# Mutating a minibinder against an Akkermansia glycaniphila helix-turn-helix protein

The surface covered by the binder was a short helical stretch and its flanking loops, on a helix-turn-helix protein from Akkermansia glycaniphila. It offered small alanines and branched isoleucines among polar threonine, histidine and glutamine side chains.

Target sequence: MEQKRIGLNIIGENLRRIRKSKKWTQTALIAHCQIMGWQLSRESLAKVETGLRRVNDAEVCLFAKVLRCPIDALMEGADEFLLAVARHGPDVS

Starting binder, 65 residues: SRHFRILLRRLRATPAWREKREVLRVYLEHHEQGVIHFSPRILRRVKALLARVSAAYAAEEAANQ

Modelled complex:
């Protein structure tokens, strides 16, 4: 039984799936990002894909642009994770 | 030349010949699309790098037969 992936973002599994459907390695995706001016490291991308790194709204848009896919493709199937990933933020400080 | 320096840094950070070839193809593709600009002199260097990396990849595959 695979453990539930309650991570820090809702797009990582979809991002990995879309990237692999294009036959791109993580290195190729990073090259695309760097060309558009986004200095995303391969280590950071790996963490995004496994849910170990938060992703902000601008980054979601940039991933969609790099992959030439609609934003909705990155959000597919994420409904059950929304509350777990969403934080109440620093208002608790 | 800014993109050329970024490309070289990426190649140094990418040890596998197959992945180096992939990076070079991505950069050449973006040059062809007009998204980035390589001067004719730099373009020749990028193409020469792709040829050398592709040969190294082919040699590695042959050695693994």

All structures and mutational outcomes described here were computed, and none was measured.

The binder's first helix contributed R10, which hydrogen-bonded to target Q34. On its second helix, E19 and E22 hydrogen-bonded to target T27 and T25 respectively, while V23, V26, Y27 and H30 covered target A31, H32 and I35. Each round mutated the current lead, the best design up to that point, and was judged against it.

## Round 1: I6->V

The mutation I6->V shortened a residue on the binder's first helix that only grazed target Q34. With this change, the binder was predicted to bind equally well. Valine made no lasting contact, suggesting that the isoleucine had contributed little. The starting design remained the lead.

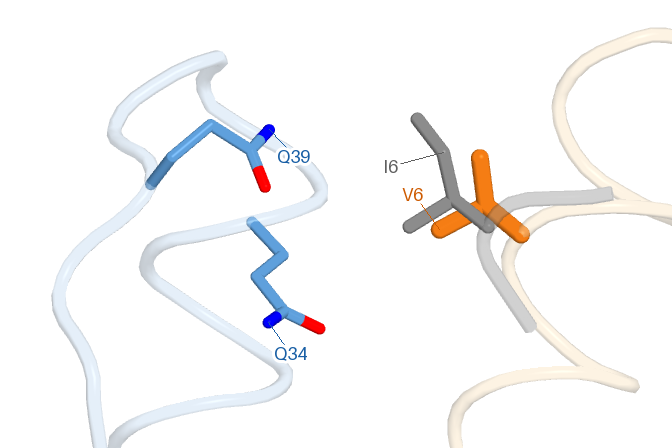
Binder I6->V near target Q34 and Q39, with the old side chain gray, the new one orange and target residues blue. Here and below, any dashes link polar atoms that lie close in one sampled model; some don't hold up in repeat predictions, and the text doesn't count them.

## Round 2: H30->Y

On the binder's second helix, H30 lay against target H32 and I35. The H30->Y variant was expected to bind more tightly than the current lead. Tyrosine kept these contacts and added a hydrogen bond to H32, so its longer, hydroxyl-tipped ring appeared to suit a patch that was both polar and hydrophobic. Y30 was carried forward.

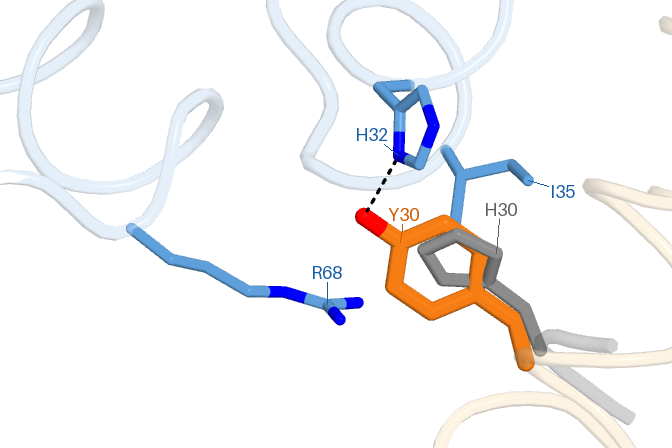
Binder H30->Y beside target H32, I35 and R68.

## Round 3: E19->R

Binder E19, on the second helix, touched target T25, hydrogen-bonded to T27 and, in the current lead, formed a salt bridge with R42. With E19->R, the modelled grip on the target was far worse. The variant could not be placed reliably. Reversing the charge probably exchanged attraction to R42 for repulsion, and the mutation was discarded.

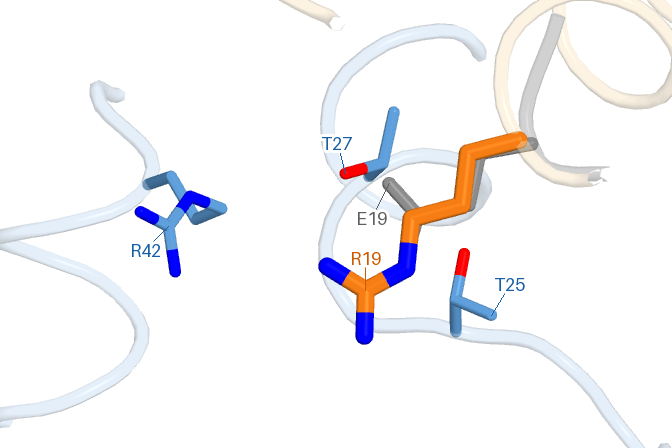
Binder E19->R with target T25, T27 and R42.

## Round 4: E19->D, E22->N and V35->A

This round combined E19->D, E22->N and V35->A. Beside E19, binder E22 hydrogen-bonded to target T25, including its backbone, and rested against A28. V35, in a binder loop, brushed target I35.

The variant ranked far below the current lead in predicted binding, and no dependable model of the complex emerged. Aspartate retained the charge at position 19 but may have lacked the reach, although no single mutation could be blamed. None was kept.

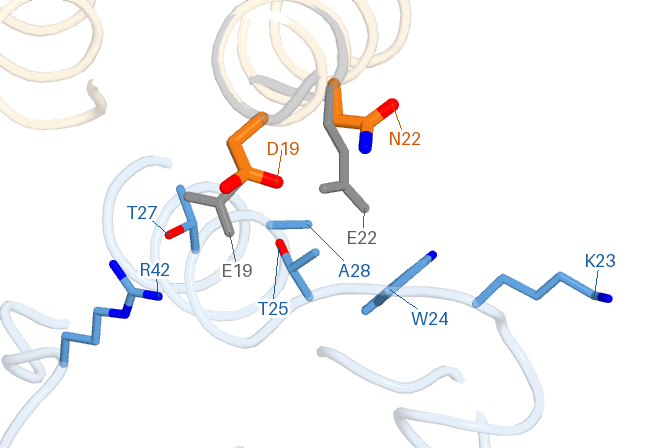
Binder E19->D and E22->N near target T25, T27, A28 and R42, with the variant laid onto the earlier design's pose.

## Round 5: E19->L, E22->Q and V26->A

E19->L and E22->Q neutralized both glutamates facing the target's T25 region, while V26->A trimmed a second-helix residue lying against target A31 and H32. The prediction flagged a possible large loss of affinity. The binder's position was again uncertain. Lost polar bonds and reduced hydrophobic contact were both plausible causes, and the lead stood.

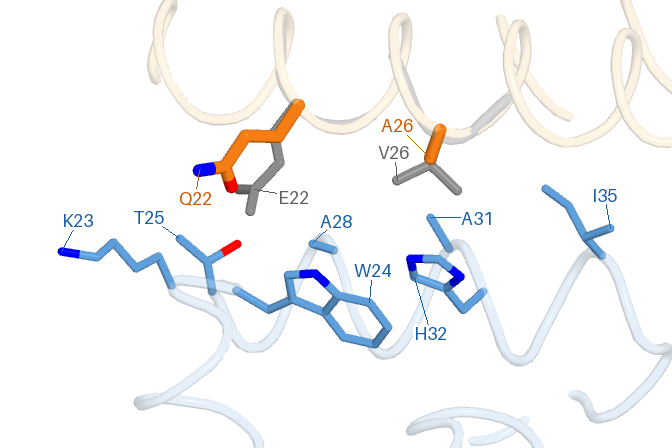
Binder E22->Q and V26->A near target T25, A28, A31 and H32, with the variant laid onto the earlier design's pose.

## Round 6: E22->Y

E22->Y put an aromatic ring in place of the binder glutamate that contacted target T25 and A28. The variant's computed binding underperformed the current lead by a wide margin. No trustworthy arrangement was found, perhaps because the bulky ring fitted this edge of the site poorly. E22 stayed in place.

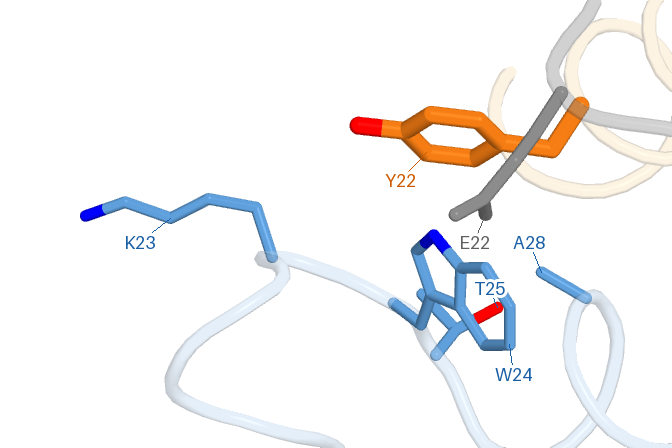
Binder E22->Y with target K23, W24, T25 and A28.

## Round 7: V26->I

V26->I added one carbon to the binder side chain facing target A31 and H32. With this mutation, the binder was predicted to bind better. Isoleucine preserved those contacts and reached target A28, while binder R10 gained contact with target I30. Alanines leave room above a helix surface, and the larger side chain probably filled it more completely. This variant became the lead.

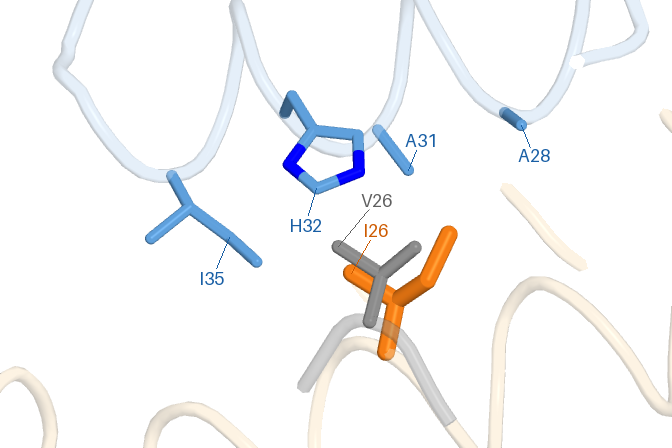
Binder I26 replacing V26, opposite target A28, A31, H32 and I35.

## Round 8: R10->L

Binder R10, on the first helix, lay against target I30 and hydrogen-bonded to Q34. The R10->L variant was expected to bind far more tightly than the current lead. Leucine gave up the hydrogen bond but nestled against target I30, A31 and Q34. This largely nonpolar patch apparently favored a compact hydrocarbon over a flexible, charged side chain that is costly to strip of water. L10 was retained.

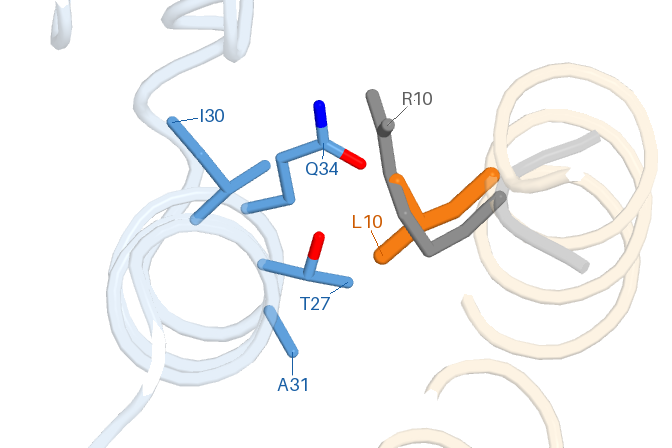
Binder R10->L with target T27, I30, A31 and Q34.

## Round 9: I6->D, A13->R and E22->N

I6->D and A13->R altered the binder's first helix, and E22->N its second. In the current lead, I6 rested against target Q34, A13 had no persistent contact, and E22 touched A28 and hydrogen-bonded to T25.

Together, the mutations improved the modelled grip. D6 hydrogen-bonded to target Q39, R13 stayed clear of the target, and N22 only skimmed A28. Elsewhere, binder E19 left target T27 and hydrogen-bonded to T25, binder Y27 gained a hydrogen bond to Q34, and binder H3 met I35. Binder V23 lost contact with target A31.

The interface had evidently readjusted, and no mutation could take sole credit. All three were carried forward. The acceptance of N22 here cast suspicion on the other mutations of round 4, although the background differed.

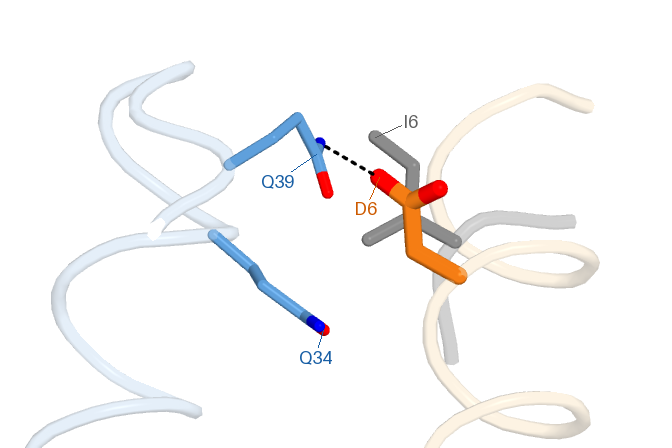
Binder I6->D beside target Q34 and Q39.

## Round 10: Y27->T

Binder Y27, on the second helix, spanned target A31 and I35 and hydrogen-bonded to Q34. With Y27->T, the binder ranked far below the current lead in predicted binding. The threonine scarcely reached I35, and renewed contacts from binder E19 to target T27 and binder V23 to target A31 did not compensate. A hydroxyl was apparently of little use without the ring's reach and surface. Y27 was kept.

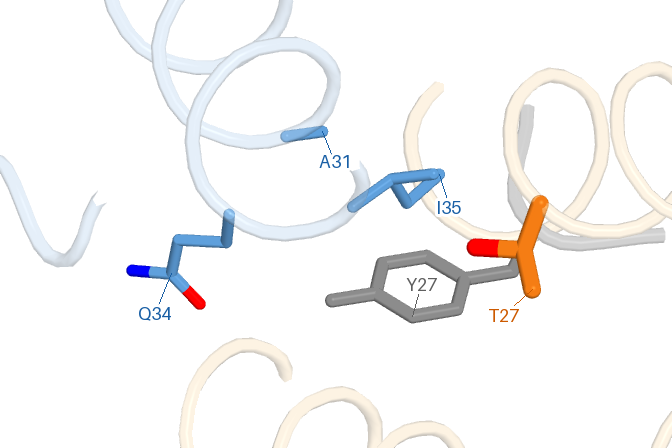
Binder Y27->T facing target A31, Q34 and I35.

## Round 11: R13->E, A16->S and Y30->H

R13->E and the loop mutation A16->S changed binder residues with no stable target contact. Y30->H replaced the tyrosine engaging target H32 and I35. The prediction suggested little or no change in affinity.

E13 made a backbone hydrogen bond with target R42, S16 remained uninvolved, and H30 touched only I35. The new bond might have offset the lost H32 contact, or tyrosine might have mattered less than in round 2. The lead was unchanged.

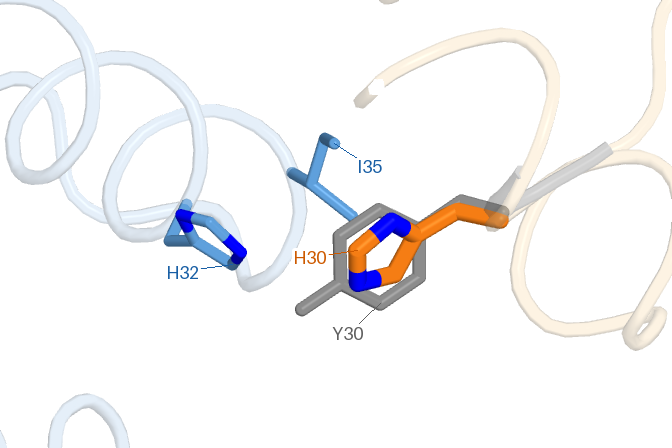
Binder Y30->H with target H32 and I35.

## Round 12: N22->W

N22->W greatly enlarged a binder residue that just brushed target A28. The variant's computed binding underperformed the current lead. Tryptophan nevertheless touched target K23, W24 and A28. Binder R13 also gained a salt bridge with target E43, while binder T14 and E19 engaged target T27.

These added contacts did not explain the decline, though it echoed round 6 in suggesting that large rings suited position 22 poorly. N22 remained.

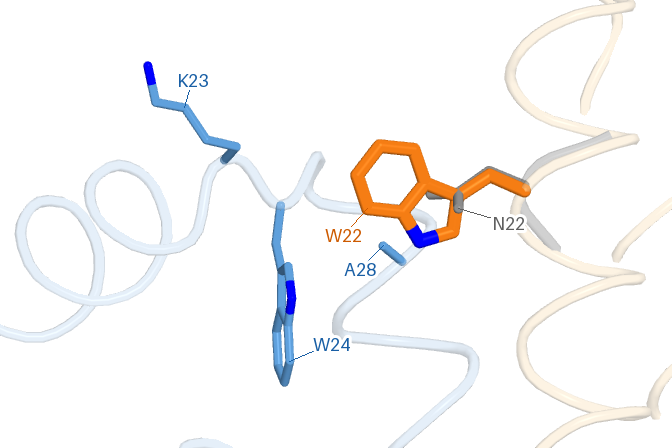
Binder N22->W near target K23, W24 and A28.

## Round 13: L10->V

L10->V shortened the binder side chain now seated against target T27, I30 and A31. With this change, the binder was predicted to bind far worse. Valine only grazed T27 and Q34, and binder Y27 lost its hydrogen bond to Q34, although binder V23 regained target A31. Hydrophobicity alone seemed insufficient without the length to fill the patch. Leucine stayed.

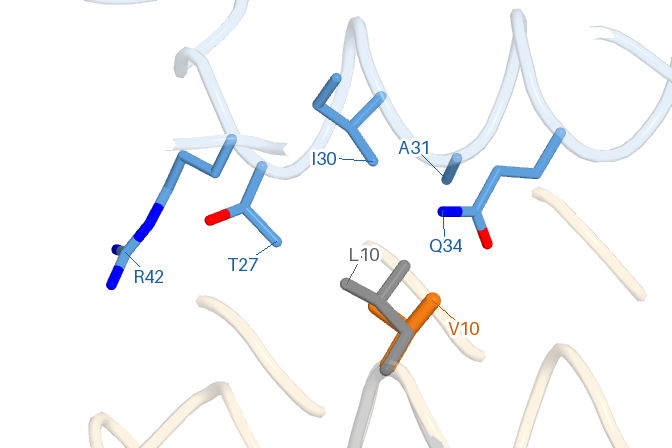
Binder L10->V with target T27, I30, A31, Q34 and R42.

## Round 14: R2->D, D6->Y and L10->K

R2->D, D6->Y and L10->K all lay on the binder's first helix. R2 had lightly touched target Q34, G37 and Q39, D6 had hydrogen-bonded to Q39, and L10 had covered T27, I30 and A31.

The variant was expected to bind far less tightly than the current lead, and its placement was unresolved. Returning a charge to position 10 was a plausible cause, given round 8, but the other mutations may have contributed. The set was rejected.

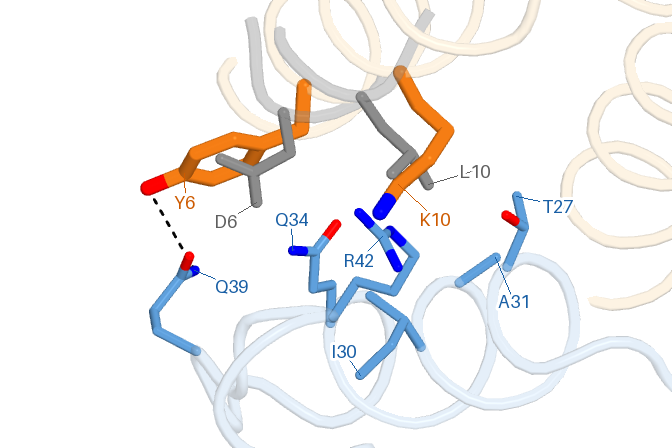
Binder L10->K and D6->Y near target I30, A31, Q34 and Q39.

## Round 15: Y30->D

Y30->D substituted a short acid for the binder ring that lay against target H32 and I35 and hydrogen-bonded to H32. The modelled grip became far worse, with no convincing arrangement of the complex. Unlike tyrosine or histidine, aspartate offered no ring to cover I35 and probably brought an unfavorable charge near it. Y30 was retained.

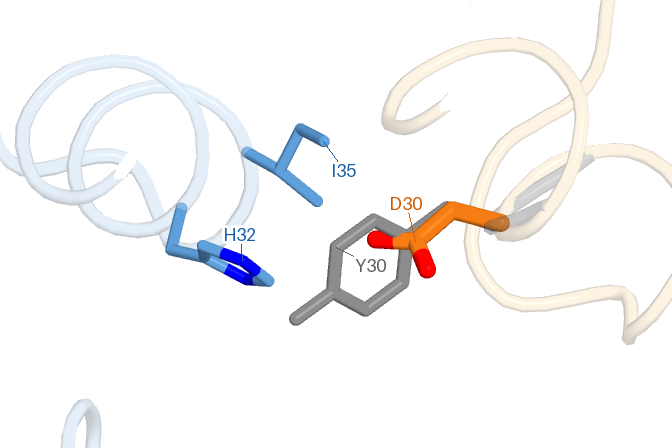
Binder Y30->D near target H32 and I35, with the variant laid onto the earlier design's pose.

## Round 16: Y30->H, L49->I and Y57->D

Y30->H again replaced the binder's contact with target H32 and I35, now with L49->I and Y57->D, at third-helix positions that made no regular target contact. The variant ranked alongside the current lead in predicted binding. H30 touched only I35, while I49 and D57 stayed away. With round 11, this suggested that covering I35 mattered more at this stage than bonding to H32. The lead stood.

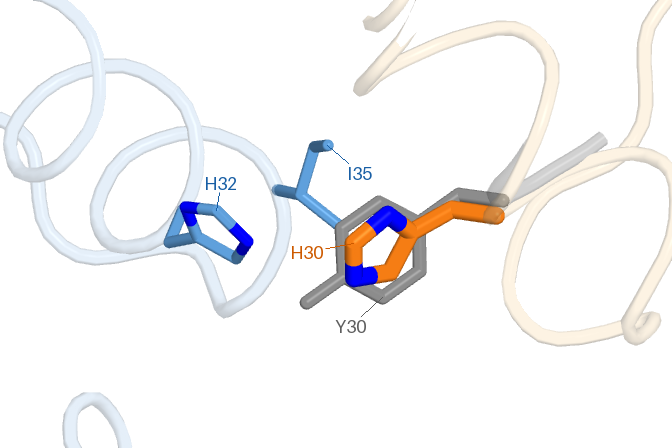
Binder Y30->H beside target H32 and I35.

## Round 17: L10->M

L10->M placed a more flexible, unbranched side chain where the binder met target T27, I30 and A31. The prediction flagged a possible loss of affinity. Methionine touched I30, A31 and Q34, but the hydrogen bonds from binder D6 to target Q39 and binder Y27 to target Q34 disappeared. It apparently reached the patch but supported the neighboring contacts less well. L10 was kept.

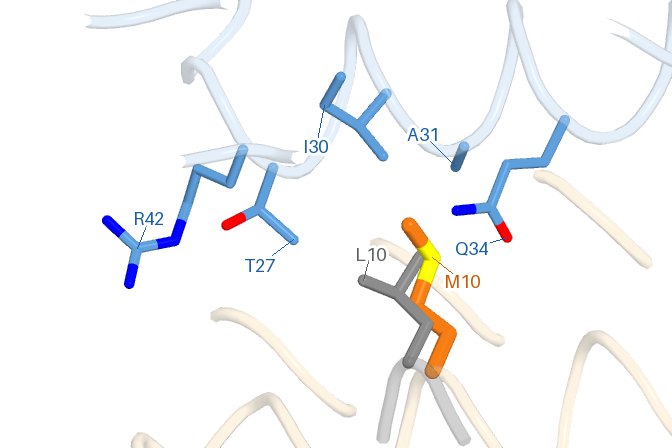
Binder L10->M with target T27, I30, A31, Q34 and R42.

## The final design

The best design overall came from round 9 and carried I6->D, R10->L, A13->R, E22->N, V26->I and H30->Y. Its interface was modelled with confidence, and its predicted binding was far better than that of the starting design.

Final sequence: SRHFRDLLRLLRRTPAWREKRNVLRIYLEYHEQGVIHFSPRILRRVKALLARVSAAYAAEEAANQ

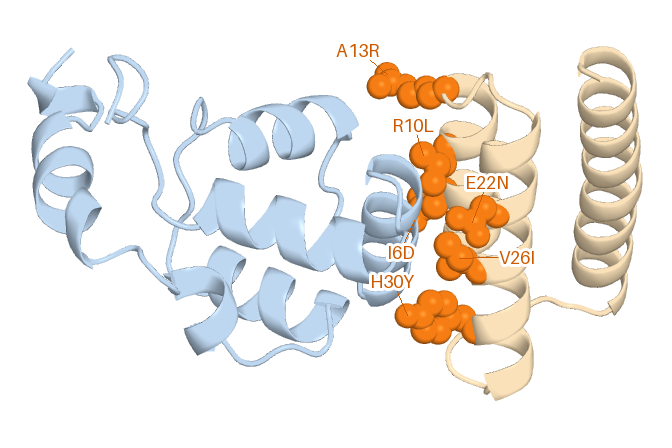
The final complex, with the target pale blue, the binder pale orange and side chains that differ from the start shown as orange spheres.

## What this target wants from a binder

The predictions favored close hydrophobic coverage of the target helix. At binder position 10, leucine suited target T27, I30 and A31 better than shorter valine, flexible methionine or charged arginine. At position 26, isoleucine covered target A28, A31 and H32 better than valine. Position 27 favored tyrosine, spanning target A31 and I35 while hydrogen-bonding to Q34. Position 30 favored a ring over target I35, with tyrosine also bonding to H32 and histidine tolerated in later variants.

At the edges, the predictions favored glutamate at binder position 19, near target T25, since every variant replacing it fared far worse, though only arginine was tested alone. Binder D6 bonding to target Q39 and binder H3 touching target I35 completed the interface, but their separate value was not established.

The predictions argued against a positive charge at binder position 10 or 19, large aromatics at 22, small side chains at 10 or 27, and aspartate at 30.